A lone arginine, set on a loop, was the only positively charged residue in a binding site otherwise dominated by acidic and hydrophobic side chains. The site belonged to a phosphopantetheine-binding protein from Paenibacillaceae, and the binder was a helical miniprotein of 90 residues. Structures and verdicts on binding alike came from computation, and none was checked by experiment.

Target sequence, possibly one domain of the protein: MTIHDKISEIVAMVFRIDPENVKKMSGDELLSTIGMDSINCMEIVVNIEEEFSVTFNDEELLLDNLNTLNKLAQIVEQKTSEHTMS

Starting binder sequence: MSRRRRRRRRRRRIRRLLRAQQRFYKVLKKQNAQKVAEAKENGVSEEVIEELIQALIQKIMDIREKFANKILAEEAEAEEEEEEEEEEEQ

Modelled complex:
Amino acid sequence: MTIHDKISEIVAMVFRIDPENVKKMSGDELLSTIGMDSINCMEIVVNIEEEFSVTFNDEELLLDNLNTLNKLAQIVEQKTSEHTMS
Amino acid sequence: MSRRRRRRRRRRRIRRLLRAQQRFYKVLKKQNAQKVAEAKENGVSEEVIEELIQALIQKIMDIREKFANKILAEEAEAEEEEEEEEEEEQ
């Protein structure tokens, strides 16, 4: 399962919607359209951190950095690449 | 085995909600401390600084309530699932 697929499933679980509906979204579509707020955004982050064994830093914990599937995936890809290299 | 797996998943979801709540508090406190420090450097009145502190307290109370409601919703769903399973086993 790709990083994007796993993130989509996490997002779907947090919003309590069908994962297929999240996978149909454009990766650049704002997650606010399906109800993201600062509360469930932080819930998504914690789930991603545990699922991928990564830690988001304070600069990454701004809604503008987390408000699309592509942005979430980019952070995870960067951190999993750095984790493997170290 | 199914019931044990659902209980373990439920506990994990609640633990993750509590962790998210603590992360949110940490971020808000850091952002507020930065705003207060910047306000003091710019010479704003003590009343404005007190307003920033009161705004943080209000945000924390609101966030606490919202996370508590999410945890209560998880517990309510567990109760519904147990009732449904009892009917199917009857």

In the starting model, the binder's first helix lay along the target helix bearing M42, E43, V46 and E50, while its second helix covered the target's I39 and reached the lone arginine, R16. The binder also had an arginine at position 16, in its first helix. Each variant carried one new mutation and was compared with the parent sequence, meaning the best design up to that point.

R19N altered an arginine in the binder's first helix that lay against the target's V46 and formed salt bridges with E49 and E50. By the model, the variant was less likely to bind, and it was set aside. No reliable placement on the target emerged for it. Asparagine is short and neutral, so it probably could neither cover the valine nor pair with the glutamates beyond.

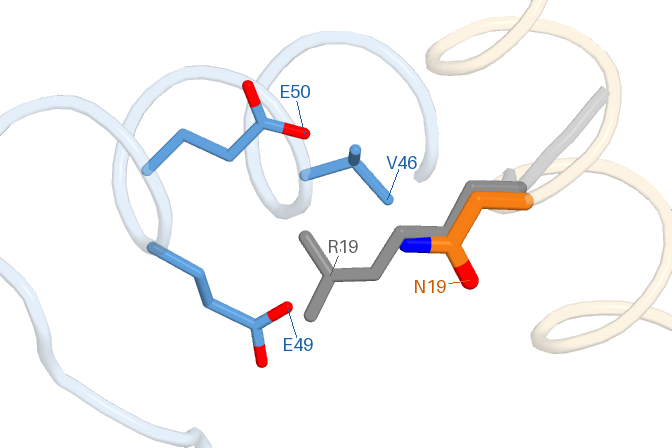
R19N beside target residues V46, E49 and E50, with the old side chain in gray, the new one in orange and the target's residues in blue. Only one of the repeated predictions is pictured each time, with dashes for its possible hydrogen bonds; the text follows the consensus of the predictions, so the two can differ.

F24L, further along the same helix, replaced a phenylalanine that rested on the target's S38, I39 and M42. The model judged this variant far more likely to bind, and it became the parent sequence. Leucine touched the same residues, so the identity of its partners did not explain the gain. A smaller, branched side chain may have fitted this largely nonpolar patch more comfortably than a broad, rigid ring.

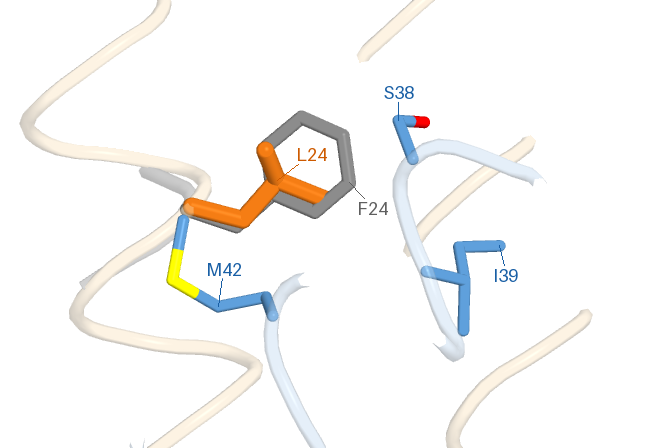
F24L with target residues S38, I39 and M42.

R23F changed the neighboring binder arginine, which lay across the target's M42 and L61, paired with E49 and donated a hydrogen bond to the backbone of F56. The predicted likelihood of binding fell steeply, and R23 was kept. Phenylalanine found contacts with the target's M42, V45, V46 and E49, but could make neither polar bond. Elsewhere, binder A20 gained contact with target E43 and binder K26 paired with target D58, while binder R19 lost its bridge to target E50 and binder I63 left target I39. The position apparently needed both parts of arginine, a hydrocarbon stem for packing and a charged tip for bonding.

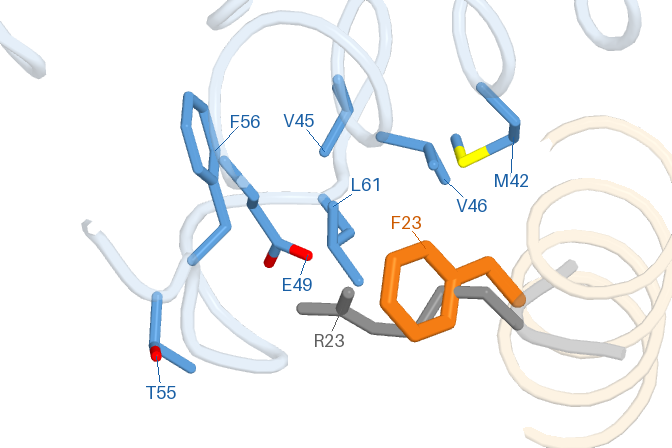
R23F among target residues including M42, V45, V46, E49, F56 and L61.

In the binder's second helix, E74Q neutralized a glutamate that formed a salt bridge with the target's R16. The variant was about as likely to bind as the parent sequence, by the model, and was not adopted. Glutamine only grazed the arginine. The bridge therefore seemed to contribute little, perhaps because exposed charges are well satisfied by water, and because the binder's E77 offered the same arginine another partner.

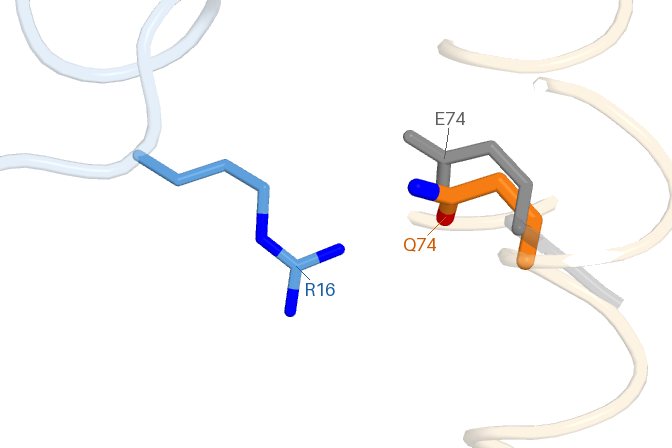
E74Q and the target's R16.

R15N exchanged a first-helix arginine whose one partner, through a salt bridge, was the target's E50. The model rated the result less likely to bind, so the parent sequence stood. Asparagine made no lasting contact with the target, and the binder's adjacent R16 also lost a salt bridge to the target's E51. A short, uncharged side chain presumably had neither the reach nor the attraction to engage this acidic stretch.

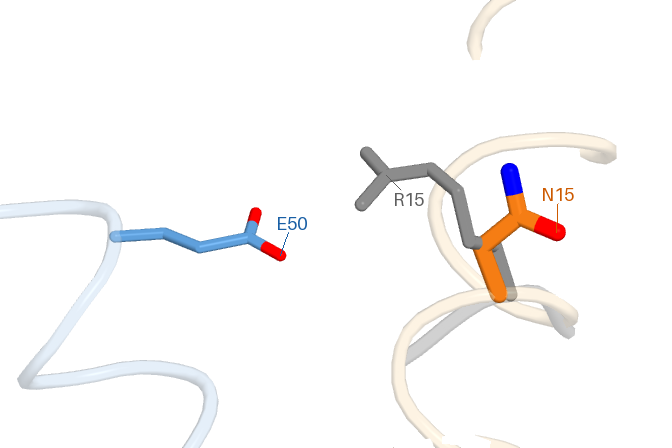
R15N and the target's E50.

K70R swapped one basic residue for another in the second helix, where the lysine leaned on the target's I39 and paired with E43. Binding became less likely in the prediction, and the lysine stayed. Arginine preserved the salt bridge but no longer lay against the isoleucine. This suggested that the lysine's hydrocarbon chain was doing useful work, which conserving the charge alone could not replace.

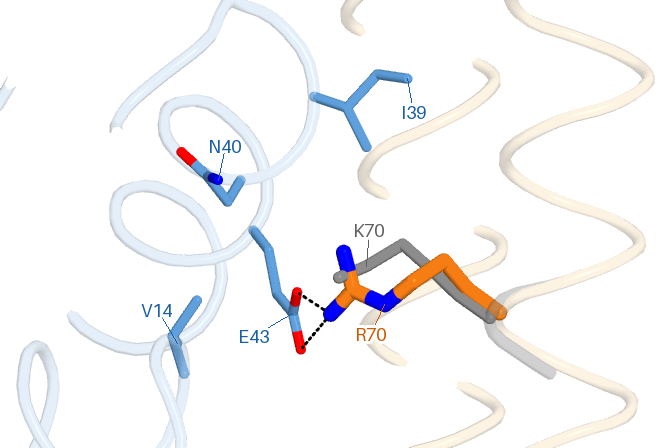
K70R with target residues V14, I39, N40 and E43.

R16Y put an aromatic ring in place of the binder's R16, which lay over the target's V46, N47 and E50, hydrogen-bonded to N47 and formed salt bridges with E50 and E51. This variant was much less likely to bind, by the model, and was dropped. Tyrosine covered the same surface, but the hydrogen bond and salt bridges disappeared, as did the bridge from binder R15 to target E50. Covering the surface was evidently no substitute for answering its negative charge.

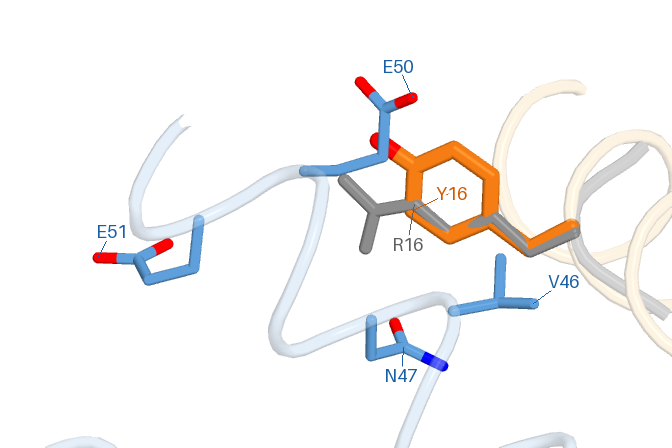
R16Y with target residues V46, N47, E50 and E51.

R15Q returned to the binder arginine that paired with the target's E50, this time with the longer of the two amide side chains. It came out less likely to bind in the model and was not kept. Like asparagine, glutamine held no persistent contact, and the bridge between binder R16 and target E51 again lapsed. Since the extra length did not help, the positive charge was probably what both replacements lacked, although neither matched arginine's full reach.

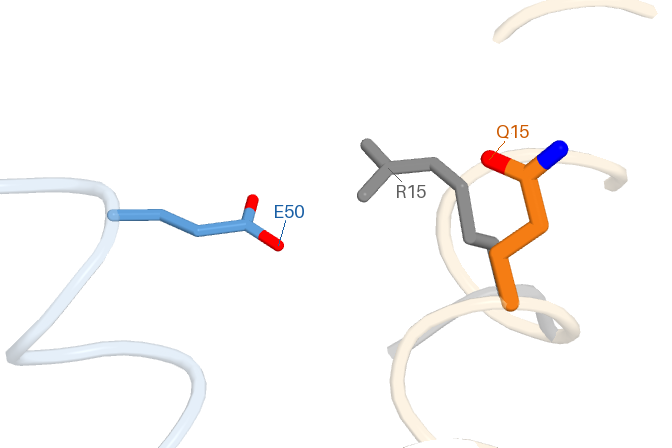
R15Q and the target's E50.

E74L placed a hydrophobic residue where the second-helix glutamate paired with the target's R16. The model found the variant more likely to bind, and it became the parent sequence, now carrying F24L+E74L. Leucine itself scarcely met the arginine. However, binder R13 gained contact with the target's M13 and a hydrogen bond to the backbone of V14, while binder K70 gave up its bridge to target E43. Removing the charge could not be the whole explanation, because glutamine had done that without benefit. Leucine may have steadied its helix or favored a small local rearrangement, so the gain was probably indirect.

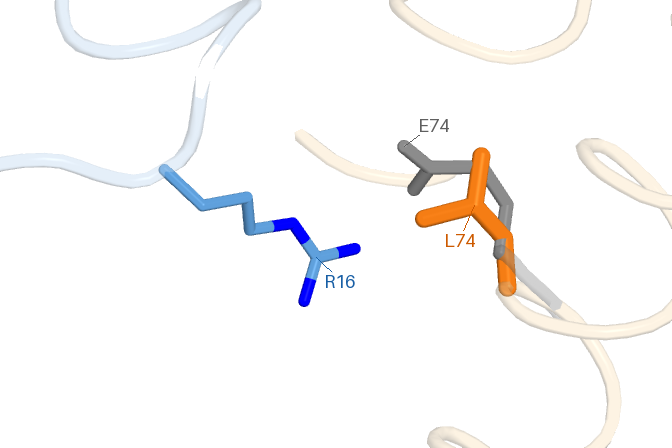
E74L and the target's R16.

R16W brought tryptophan to the binder position where arginine covered the target's V46, N47 and E50 and made polar bonds to N47, E50 and E51. Its modelled chance of binding was far lower, and the arginine remained. The variant could not be positioned on the target with any certainty. Together with the tyrosine result, this suggested that a bulky, neutral ring was a poor match for the paired glutamates.

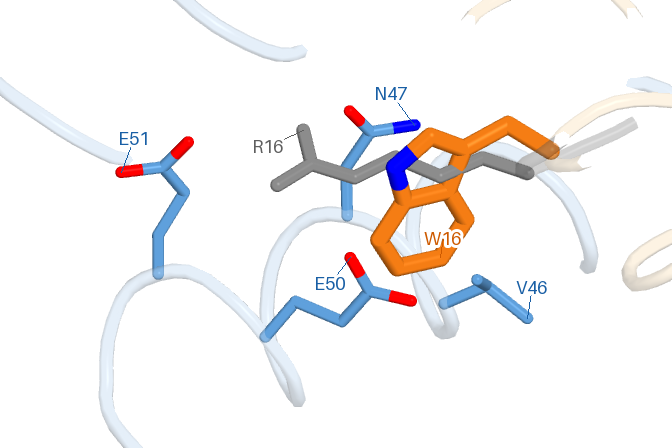
R16W, overlaid on the parent's pose, with target residues V46, N47, E50 and E51.

L17M altered a first-helix leucine that rested against the target's E43. By the model, this made the binder less likely to bind, and the mutation was discarded. Methionine still touched E43, and binder A20 even gained contact with target V46, so the contacts offered no clear explanation. The more flexible methionine may have paid a higher price for being held in place.

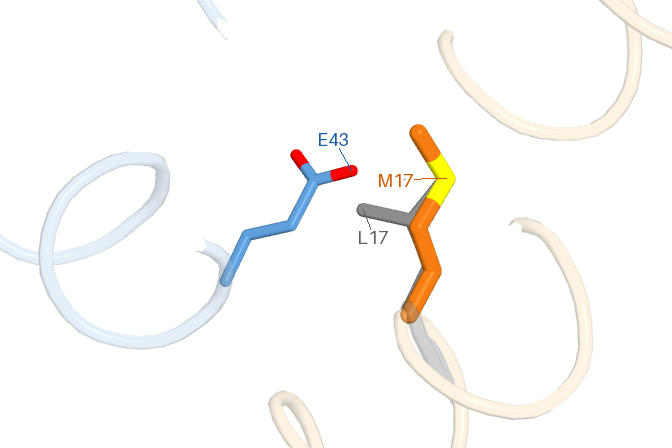
L17M and the target's E43.

R13T shortened a first-helix arginine that, in the current parent sequence, touched the target's M13, hydrogen-bonded to the backbone of V14 and paired with E43, despite lying near the like charge of the target's R16. The variant was far less likely to bind in the model, and R13 was retained. Threonine had no stable hold on the target, although binder K70 recovered its bridge to target E43. The arginine's interactions apparently outweighed any repulsion from its neighbor, and threonine's weaker preference for helices may have added to the loss.

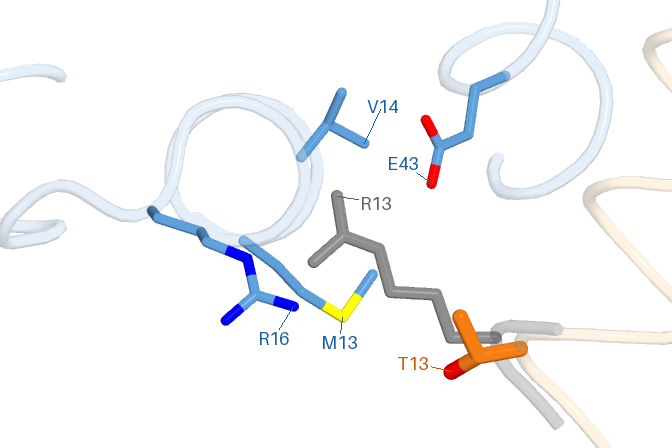
R13T with target residues M13, V14, R16 and E43.

L17W enlarged the binder leucine lying against the target's E43. Predicted binding became much less likely, leaving the parent sequence unchanged. The model gave no trustworthy arrangement of the complex. The indole ring was probably too large for the space, and the results for methionine and tryptophan together pointed to a position suited to leucine's compact shape.

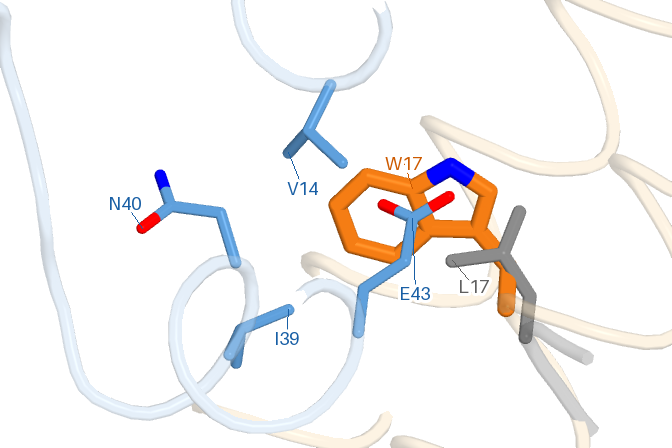
L17W, overlaid on the parent's pose, with target residues V14, I39, N40 and E43.

Q34R added a positive charge late in the binder's first helix, at a glutamine with no regular partner on the target. The modelled likelihood of binding was essentially unchanged, and the mutation was not carried forward. Arginine merely brushed the target's E59. A complementary charge at the rim seemed to be worth little when it formed no lasting pair.

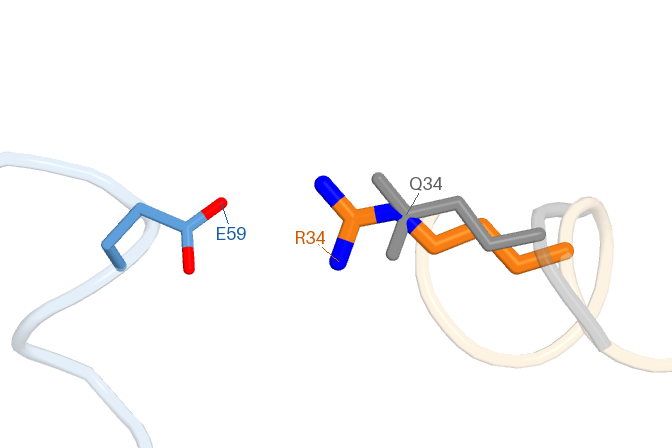
Q34R and the target's E59.

I49V trimmed a second-helix isoleucine that made no sustained contact with the target. The model saw no real difference in the likelihood of binding, so the isoleucine was left in place. Valine likewise stayed clear of the target, as might be expected of a conservative change away from the interface.

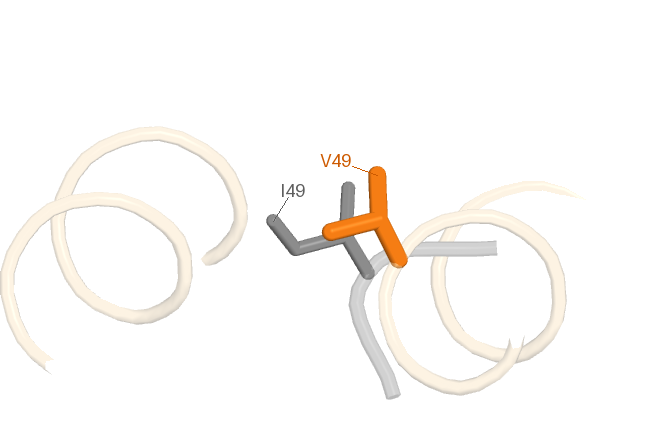
I49V in the binder, with no target residue near enough to be drawn.

A20K introduced a long, charged side chain at a first-helix alanine that sat against the target's M42. The variant was far less likely to bind, by the model, and was not taken up. No dependable binding geometry was found. Although positive charge suited several nearby positions, the two helices probably approached too closely here to leave room for lysine.

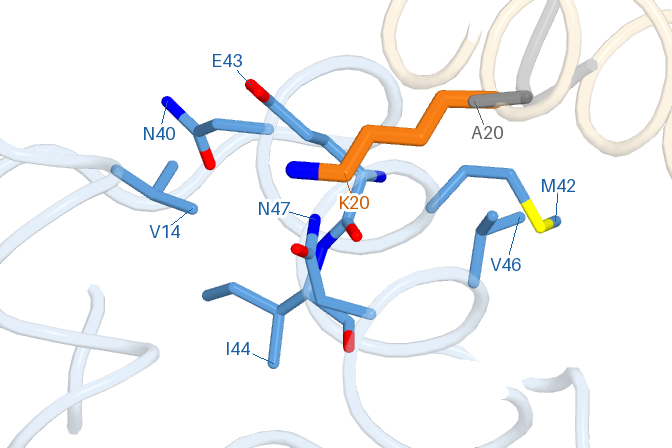
A20K, overlaid on the parent's pose, with target residues including M42, E43, V46 and N47.

The best design overall was F24L+E74L. The model placed it on the target with confidence and judged it far more likely to bind than the starting binder.

Final binder sequence: MSRRRRRRRRRRRIRRLLRAQQRLYKVLKKQNAQKVAEAKENGVSEEVIEELIQALIQKIMDIREKFANKILALEAEAEEEEEEEEEEEQ

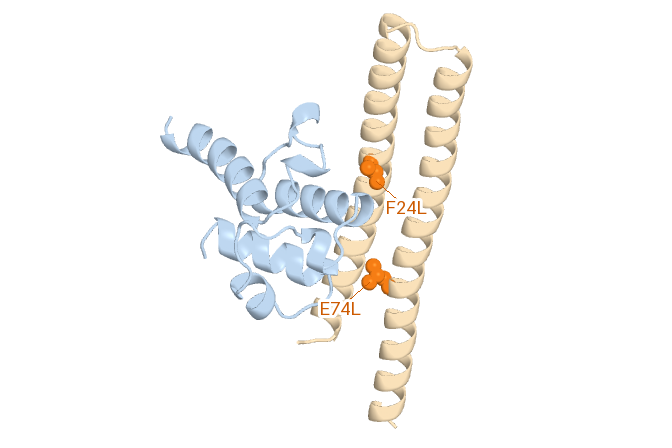
The whole final complex, with the target in pale blue, the binder in pale orange and the side chains changed by F24L+E74L as orange spheres.

The predictions favored a binder that met the target's acidic helix with long, positive side chains. Arginines at binder positions 15, 16, 19 and 23 served the target's E49, E50 and E51, and those at 16, 19 and 23 also covered V46 or M42. Binder R13 linked the target's E43 with the backbone of V14. Every neutral replacement tried at these positions lowered predicted binding, most sharply at 13, 16 and 23.

Between the charges, the predictions favored modest nonpolar side chains: leucine at binder position 24 against the target's S38, I39 and M42, leucine at 17 against E43, and alanine at 20 against M42. In the second helix, lysine was preferred to arginine at 70, where it joined binder I63, K66 and F67 around the target's I39. Leucine was preferred at 74, where a salt bridge to the target's lone arginine appeared dispensable, and conservative or peripheral changes at binder positions 49 and 34 made little difference. The changes to avoid, by the model, were aromatic rings at binder positions 16, 17, 23 and 24, a long side chain such as lysine at 20, and short, neutral residues in place of the arginines that reached the target.